# Nanobody variants against a gamma-butyrobetaine hydroxylase-like domain

The target is a gamma-butyrobetaine hydroxylase-like N-terminal domain-containing protein from the Terrabacteria group.

Target sequence: MADVFHRPTGWRILAERRVFEMTWDDAQVSEYAWEPFRRACPCAYCAGEGAYKGNVSADTTFTEKQTELKEVYAVGRYGLTPEWDDGHDTGIYTFKMLRRAAGLE

Starting nanobody, numbered sequentially: EVQLVESGGGLVKPGGSLRLSCAASGFTFSYPPMYWFRQAPGKEREFVSAISGNGYTDYADSVKGRFTISRDNAKNSLYLQMNSLRAEDTAVYYCVTSTSDDDKYKYYWGQGTLVTVSS

Folding the sequences together gives this model.
């Protein structure tokens, strides 16, 4: 079993399909629909930390702005931060997290 | 190594104000979100406020309108302006950031600074 760290080779915001697409150095492609992508935000406000439960759950109803993907920024060499139209950009999604969510790990 | 050092806590009367500071080092300060959490005696740690690298802010309902989070990227510093303080604001206040290594999301906590609101 090989422990190989994979890196993205690129990503795109596909607005007509409301999907975020990533391409990877092992030729894999992954897609993340915007609403589930927003729901998966790992920041402490959304997901919680310790005993704090956070504000986003399976039952959360988002506004349109909260699930409109505006931009995506690289964070170091290990992740990315989506910026949503409501201004929210506190989530750092690591590349390992994104691969795991896509079933590639 | 990530270091977060809080200061500015103290004793204040109800209705008063305090400004907390957090000096940060060991990471690129402008990237991660920064947070204030607090822990009252005998209670769990609770969220107070967050600010993103781009300045987006969130607040716990209990502090909205009274507390203001800010950051100064040139000074690697996080601040919490606390106005209209109440006895229930008495707690140790922690500066917190999240960043990651390759495998997992990590939270780093300062040592805390004590705020006591008492007449």
């Amino acid at each position: 079993m090989a422990d190989v760290f994979h890196r993205p080779t690129g990503w795109r915001i596909l607005a007509e399909r409301r999907v975020f697409e990533m391409t990877w150095d092992d030729a894999q492609v992954s897609e993340y629909a915007w609403e589930p992508f927003r729901r998966a935000c790992p920041c402490a406000y959304c997901a919680g930390e310790g005993a704090y439960k956070g504000n986003v759950s399976a039952d959360t109803t988002f506004t349109e702005k909260q699930t409109e993907l505006k931009e995506v920024y690289a964070v170091g060499r290990y992740g990315l931060t989506p910026e949503w139209d409501d201004g929210h950009d506190t989530g750092i999604y690591t590349f390992k997290m994104l691969r795991r969510a896509a079933g590639l790990e | 190594e990530v270091q977060l050092v809080e200061s500015g806590g103290g004793l204040v009367k109800p209705g008063g104000s305090l400004r907390l500071s957090c000096a940060a080092s060991g990471f690129t300060f402008s990237y991660p979100p920064m947070y204030w959490f607090r822990q009252a005696p005998g209670k769990e740690r609770e969220f107070v406020s967050a600010i993103s690298g781009n300045g987006y802010t969130d607040y716990a309902d209990s502090v909205k309108g009274r507390f203001t989070i800010s950051r100064d990227n040139a000074k690697n510093s996080l601040y919490l302006q606390m106005n209209s303080l109440r006895a229930e604001d008495t707690a140790v206040y922690y500066c917190v950031t999240s960043t990651s290594d390759d495998d997992k999301y990590k939270y780093y906590w300062g040592q805390g600074t004590l705020v006591t609101v008492s007449s």

All structures and binding outcomes here are computational predictions, and none comes from an assay.

1. Y35S/S100M changes two loops of the starting design, which serves as the current lead. In CDR1, Tyr35 rests on target Ala44 and hydrogen-bonds to its backbone, while Ser100 in CDR3 touches target Tyr78. In this variant, predicted binding is weaker than in the lead. No reliable binding pose emerges. Losing the tyrosine's contacts is a plausible cause, but this pair cannot separate the mutations' effects.

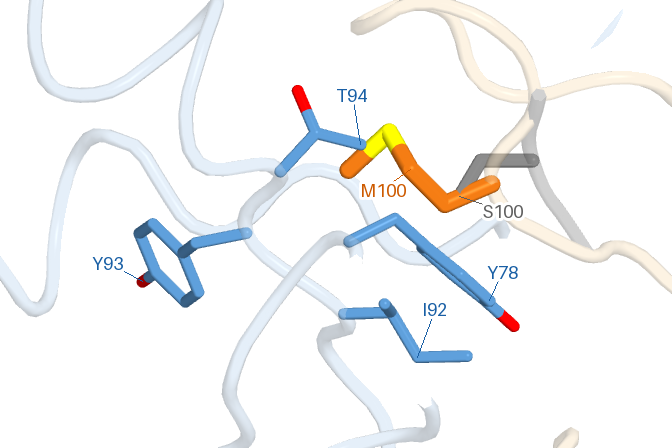
S100M, overlaid on the earlier design's pose, with the old side chain gray, the new one orange, and target Tyr78, Ile92, Tyr93 and Thr94 blue. These views use one predicted model apiece and draw its polar contacts as dashes; only those that persist from model to model count as bonds in the text.

2. Y107D replaces a CDR3 tyrosine that hydrogen-bonds to the backbone of target Pro42 and Ala44 and lies against Ala44 and Glu49. Relative to the current lead, it makes the nanobody a poorer predicted binder. Its placement is uncertain. Aspartate is probably too short to reach that backbone and may repel target Glu49.

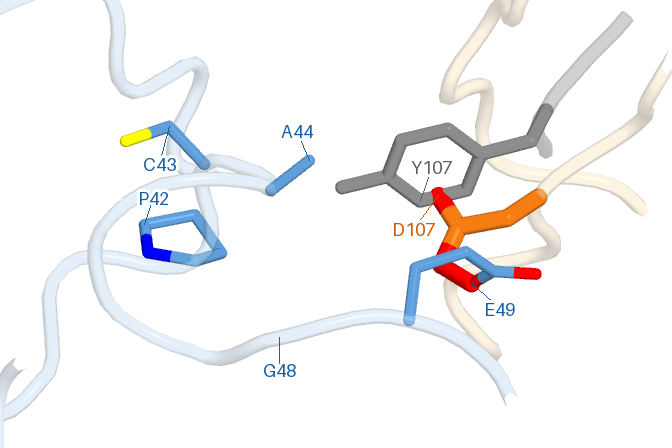
Y107D beside target Pro42, Ala44 and Glu49.

3. Y35S/D103S alters both the tyrosine bonded to target Ala44 and the CDR3 aspartate touching target Lys96. This variant is predicted to show weaker binding than the current lead. Its contacts cannot be assigned with confidence. Suspicion falls on Y35S, shared with variant 1, although removing a negative charge beside a lysine could also contribute.

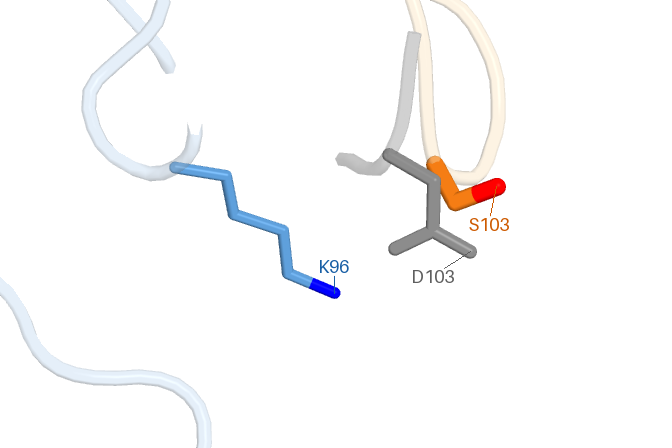
D103S near target Lys96, overlaid on the earlier design's pose.

4. S100M/Y105W changes the serine beside target Tyr78 and a CDR3 tyrosine that touches target Pro42 and Ile92, hydrogen-bonding to the latter's backbone. The model reports essentially unaltered binding, so the lead stays. Met100 still meets target Tyr78, while Trp105 lies against target Tyr78, Ile92 and Thr94. The larger ring's packing may offset the lost hydrogen bond.

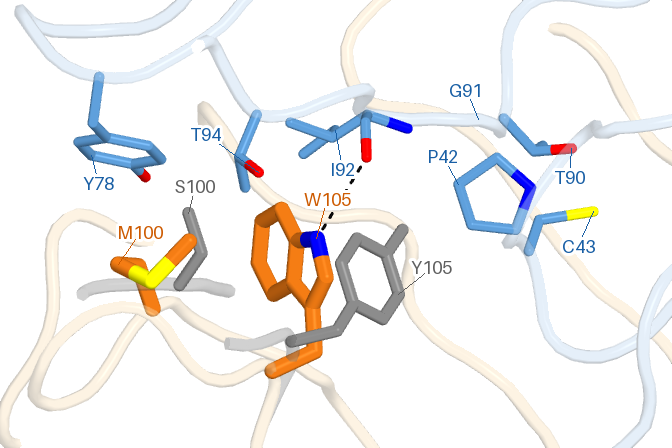
S100M/Y105W among target Pro42, Tyr78, Ile92 and Thr94.

5. P32H replaces a CDR1 proline that only grazes target Ile92. Assessed for binding to the target, the variant is predicted to bind far more strongly than the current lead, and takes its place. His32 sits against target Ile92 and hydrogen-bonds to target Tyr78. Its flat ring with polar nitrogens likely suits a spot offering both a hydrophobic surface and a hydrogen-bond partner.

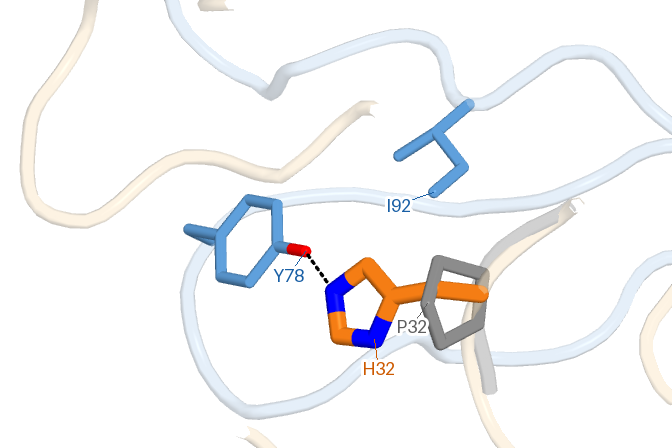
P32H beside target Tyr78 and Ile92.

6. Y107N, made on the lead carrying His32, removes the ring that lies against target Ala44 and Glu49 and the bonds to the Pro42 and Ala44 backbone. In this variant, the computed association is far weaker than in the lead. No dependable pose is found. Because asparagine is neutral, charge repulsion alone seems insufficient to explain this position's sensitivity; tyrosine's reach and ring probably matter.

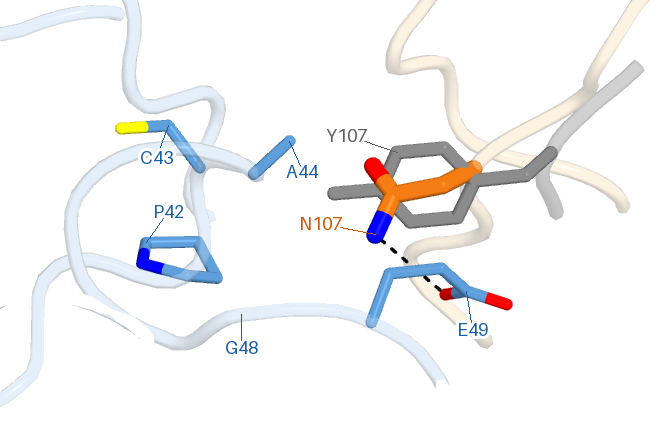
Y107N near target Pro42, Ala44 and Glu49.

7. N54R/Y59V changes CDR2, where Asn54 hydrogen-bonds to target Asp89 and Tyr59 brushes target Tyr45. Relative to the current lead, the pair makes a better predicted binder, and both mutations are carried forward. Arg54 lies against target Tyr73 and Asp89, whereas Val59 makes no consistent contact. A long, positive side chain suits an aromatic ring and a nearby acid, though the gain cannot be assigned to either mutation alone.

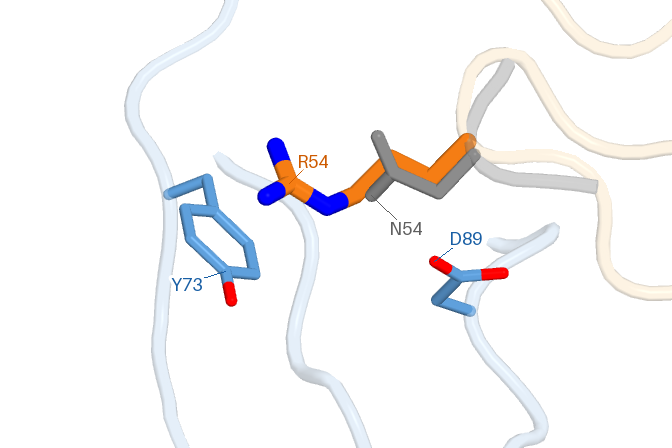
N54R beside target Tyr73 and Asp89.

8. S100E puts an acid in place of the serine touching target Tyr78. The variant is expected to show binding on par with the current lead, which is retained. Glu100 keeps that contact, and binder Tyr105 trades target Pro42 for Thr94. The position appears to accept extra length and charge without profiting from them.

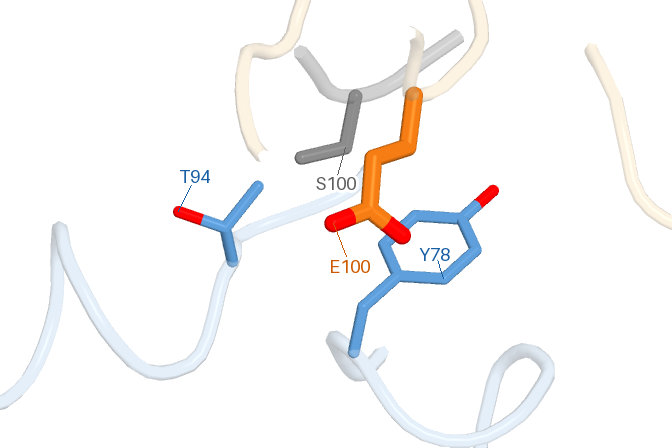
S100E near target Tyr78 and Thr94.

9. R54Y exchanges the arginine against target Tyr73 and Asp89 for a neutral aromatic residue. The model's verdict is severely impaired binding. The nanobody cannot be placed reliably, so its new contacts are unknown. Bulk alone apparently cannot substitute for arginine's charge and flexible reach.

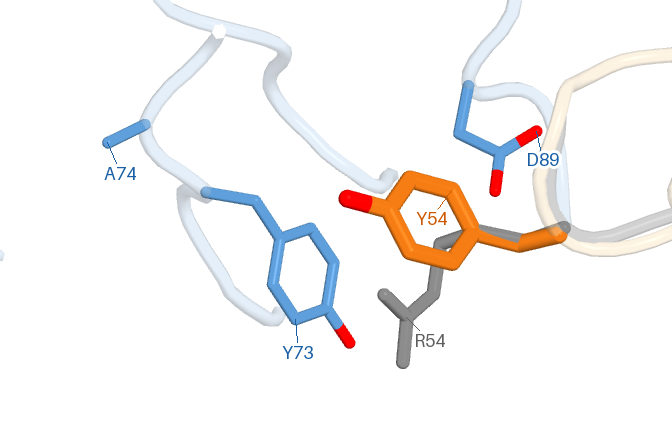
R54Y with target Tyr73, Ala74 and Asp89.

10. Y107D returns on the current lead, where Tyr107 still bonds to the backbone of target Pro42 and Ala44 and touches Glu49. Relative to that lead, the mutation yields a far poorer predicted binder. Again no trustworthy pose results, suggesting that the mutations adopted in CDR1 and CDR2 cannot cover for this tyrosine.

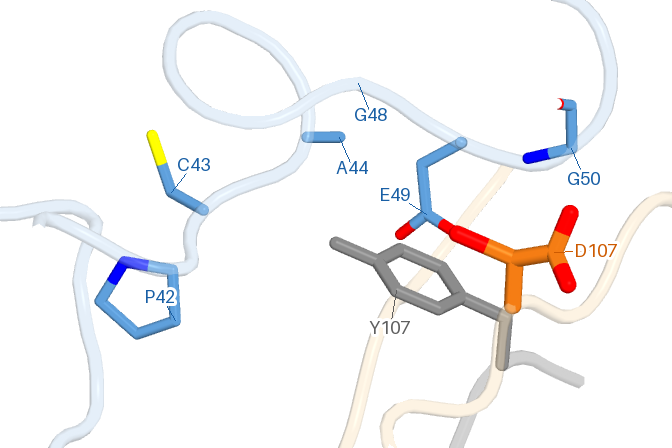
Y107D with target Pro42, Ala44, Glu49 and Gly50.

11. R54G removes the side chain that meets target Tyr73 and Asp89. In this variant, the modelled hold on the target is much weaker than in the current lead. Gly54 has no lasting contact, while binder Trp109 now touches target Glu49. That addition seems unable to repay the loss of arginine's interactions, and glycine may also loosen the loop.

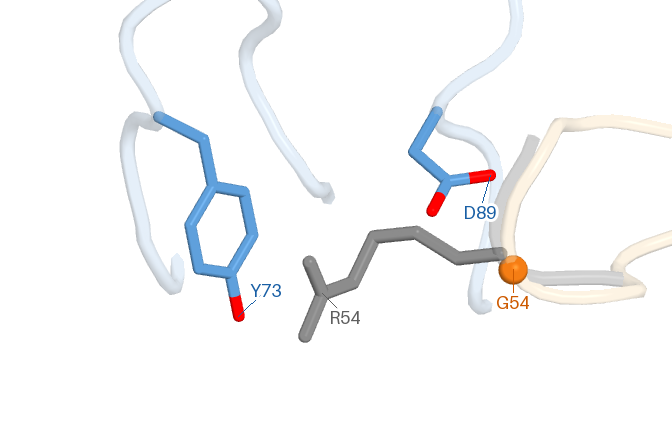
R54G near target Tyr73 and Asp89.

12. R54D reverses the charge of the same arginine, next to target Tyr73 and Asp89. Compared with the current lead, it is expected to make a much poorer binder. Asp54 sits close to target Glu83 and Asp89, so repulsion is the likely reason. Together, the substitutions here suggest an acidic patch that favors a long, positive partner.

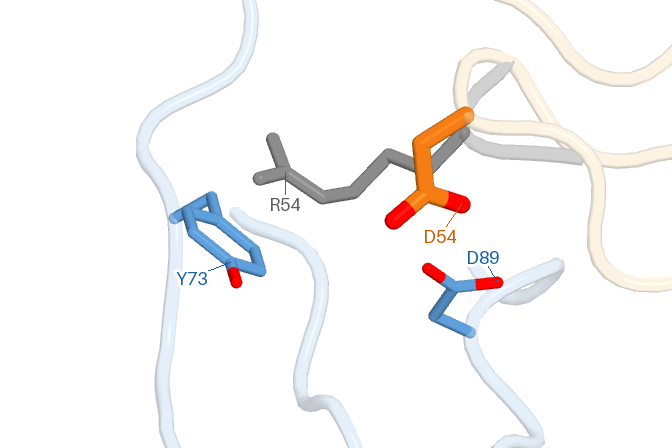
R54D beside target Tyr73 and Asp89.

13. S100F swaps the small serine at target Tyr78 for a large hydrophobic ring. The variant is expected to bind about as well as the current lead and is not adopted. Phe100 reaches target Ile92 and Thr94 as well as Tyr78. The contacts do not explain why this wider footprint brings no benefit.

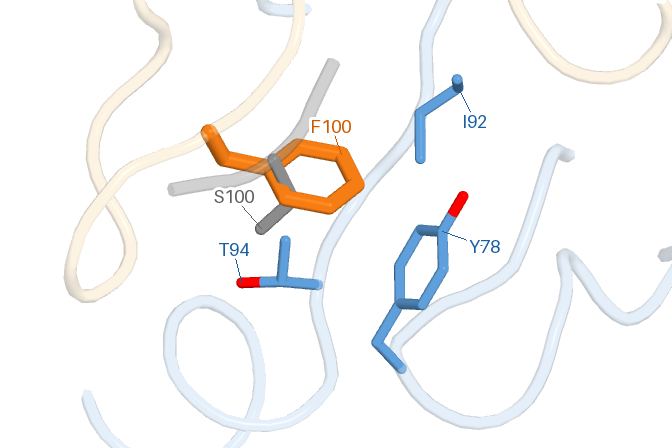
S100F among target Tyr78, Ile92 and Thr94.

14. Y35F removes only the hydroxyl from the tyrosine that rests on target Ala44 and bonds to its backbone. The model returns greatly impaired binding, with no well-defined pose. Since the ring is preserved and nothing else changes, the hydroxyl's hydrogen bond is probably crucial. This also fits both variants containing Y35S.

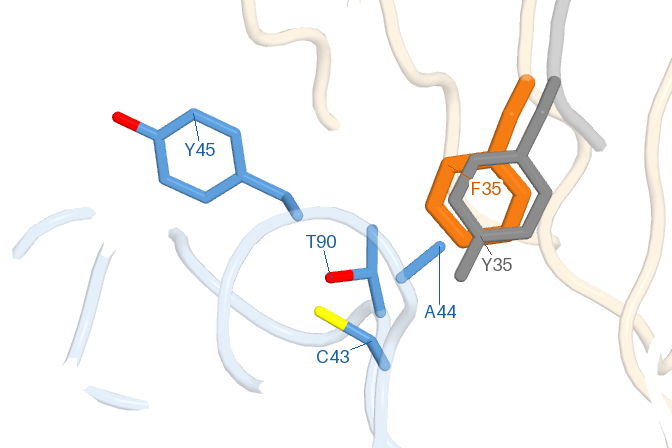
Y35F near target Cys43, Ala44, Tyr45 and Thr90.

15. S100A likewise removes a hydroxyl, this time from the serine touching target Tyr78. When binding is computed, the variant holds the target about as strongly as the current lead, which stays. Ala100 preserves the contact. Unlike binder Tyr35, this serine makes no hydrogen bond to the target, which may be why its hydroxyl is dispensable.

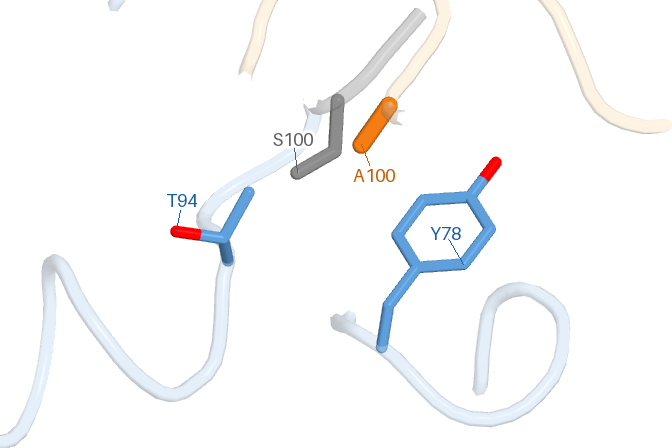
S100A beside target Tyr78 and Thr94.

16. Y31D replaces a CDR1 tyrosine lying against target Val75 and Gly76. In this variant, predicted binding is stronger than in the current lead, and the mutation is kept. Asp31 only skims target Val75, Gly76 and Ile92, but binder His32 gains target Val75, and binder Tyr105 exchanges target Pro42 for Tyr78 and Thr94. Binder Arg54 and Asp103 lose contact with target Asp89 and Lys96, respectively. Removing the bulky ring may let the nanobody settle differently, so the benefit is probably indirect.

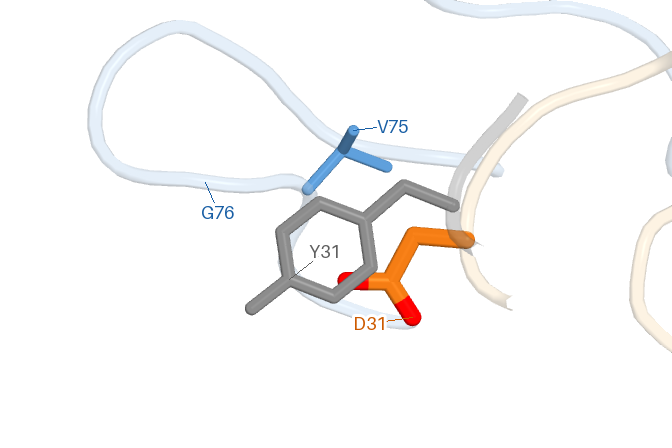
Y31D near target Val75 and Gly76.

The best design overall carries Y31D/P32H/N54R/Y59V. It is predicted to bind far better than the starting nanobody, and its interface is modelled with confidence.

Final sequence: EVQLVESGGGLVKPGGSLRLSCAASGFTFSDHPMYWFRQAPGKEREFVSAISGRGYTDVADSVKGRFTISRDNAKNSLYLQMNSLRAEDTAVYYCVTSTSDDDKYKYYWGQGTLVTVSS

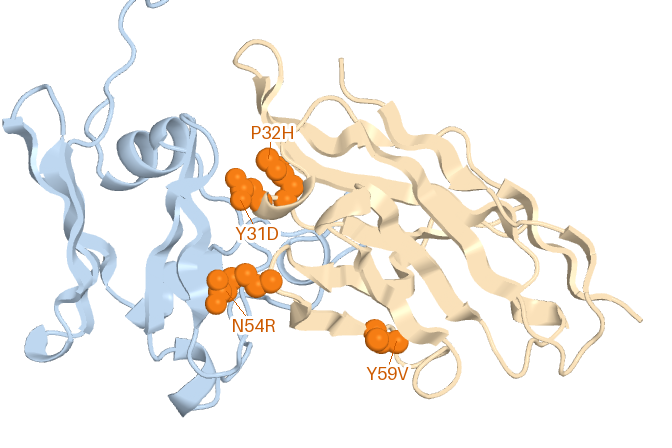
The final complex, with the target pale blue, the binder pale orange and the side chains of Y31D/P32H/N54R/Y59V as orange spheres.

Against this target, the predictions favor keeping binder Tyr35 and Tyr107, which combine ring packing with hydrogen bonds to the target backbone around Pro42 and Ala44. They favor histidine at binder position 32, bonding to target Tyr78 beside Val75 and Ile92, and arginine at 54, against target Tyr73 near an acidic patch. At binder position 31, the smaller aspartate is preferred to tyrosine despite its lighter contact.

Around these, binder Phe37 and Phe47 meet target Tyr52, binder Ser52 bonds to target Asp89, and binder Thr99 bonds to target Tyr78, though no variant tests their importance. Binder Tyr105 covers target Tyr78, Ile92, Thr94 and Met97, and tryptophan appears tolerable there, at least alongside S100M. Binder position 100 accepts small, acidic and bulky side chains with no clear gain.

The predictions argue against short polar residues at binder position 107, losing the hydroxyl at 35, and replacing Arg54 with glycine, tyrosine or aspartate. Overall, they favor well-placed hydrogen bonds and compatible charge over simply adding contact area.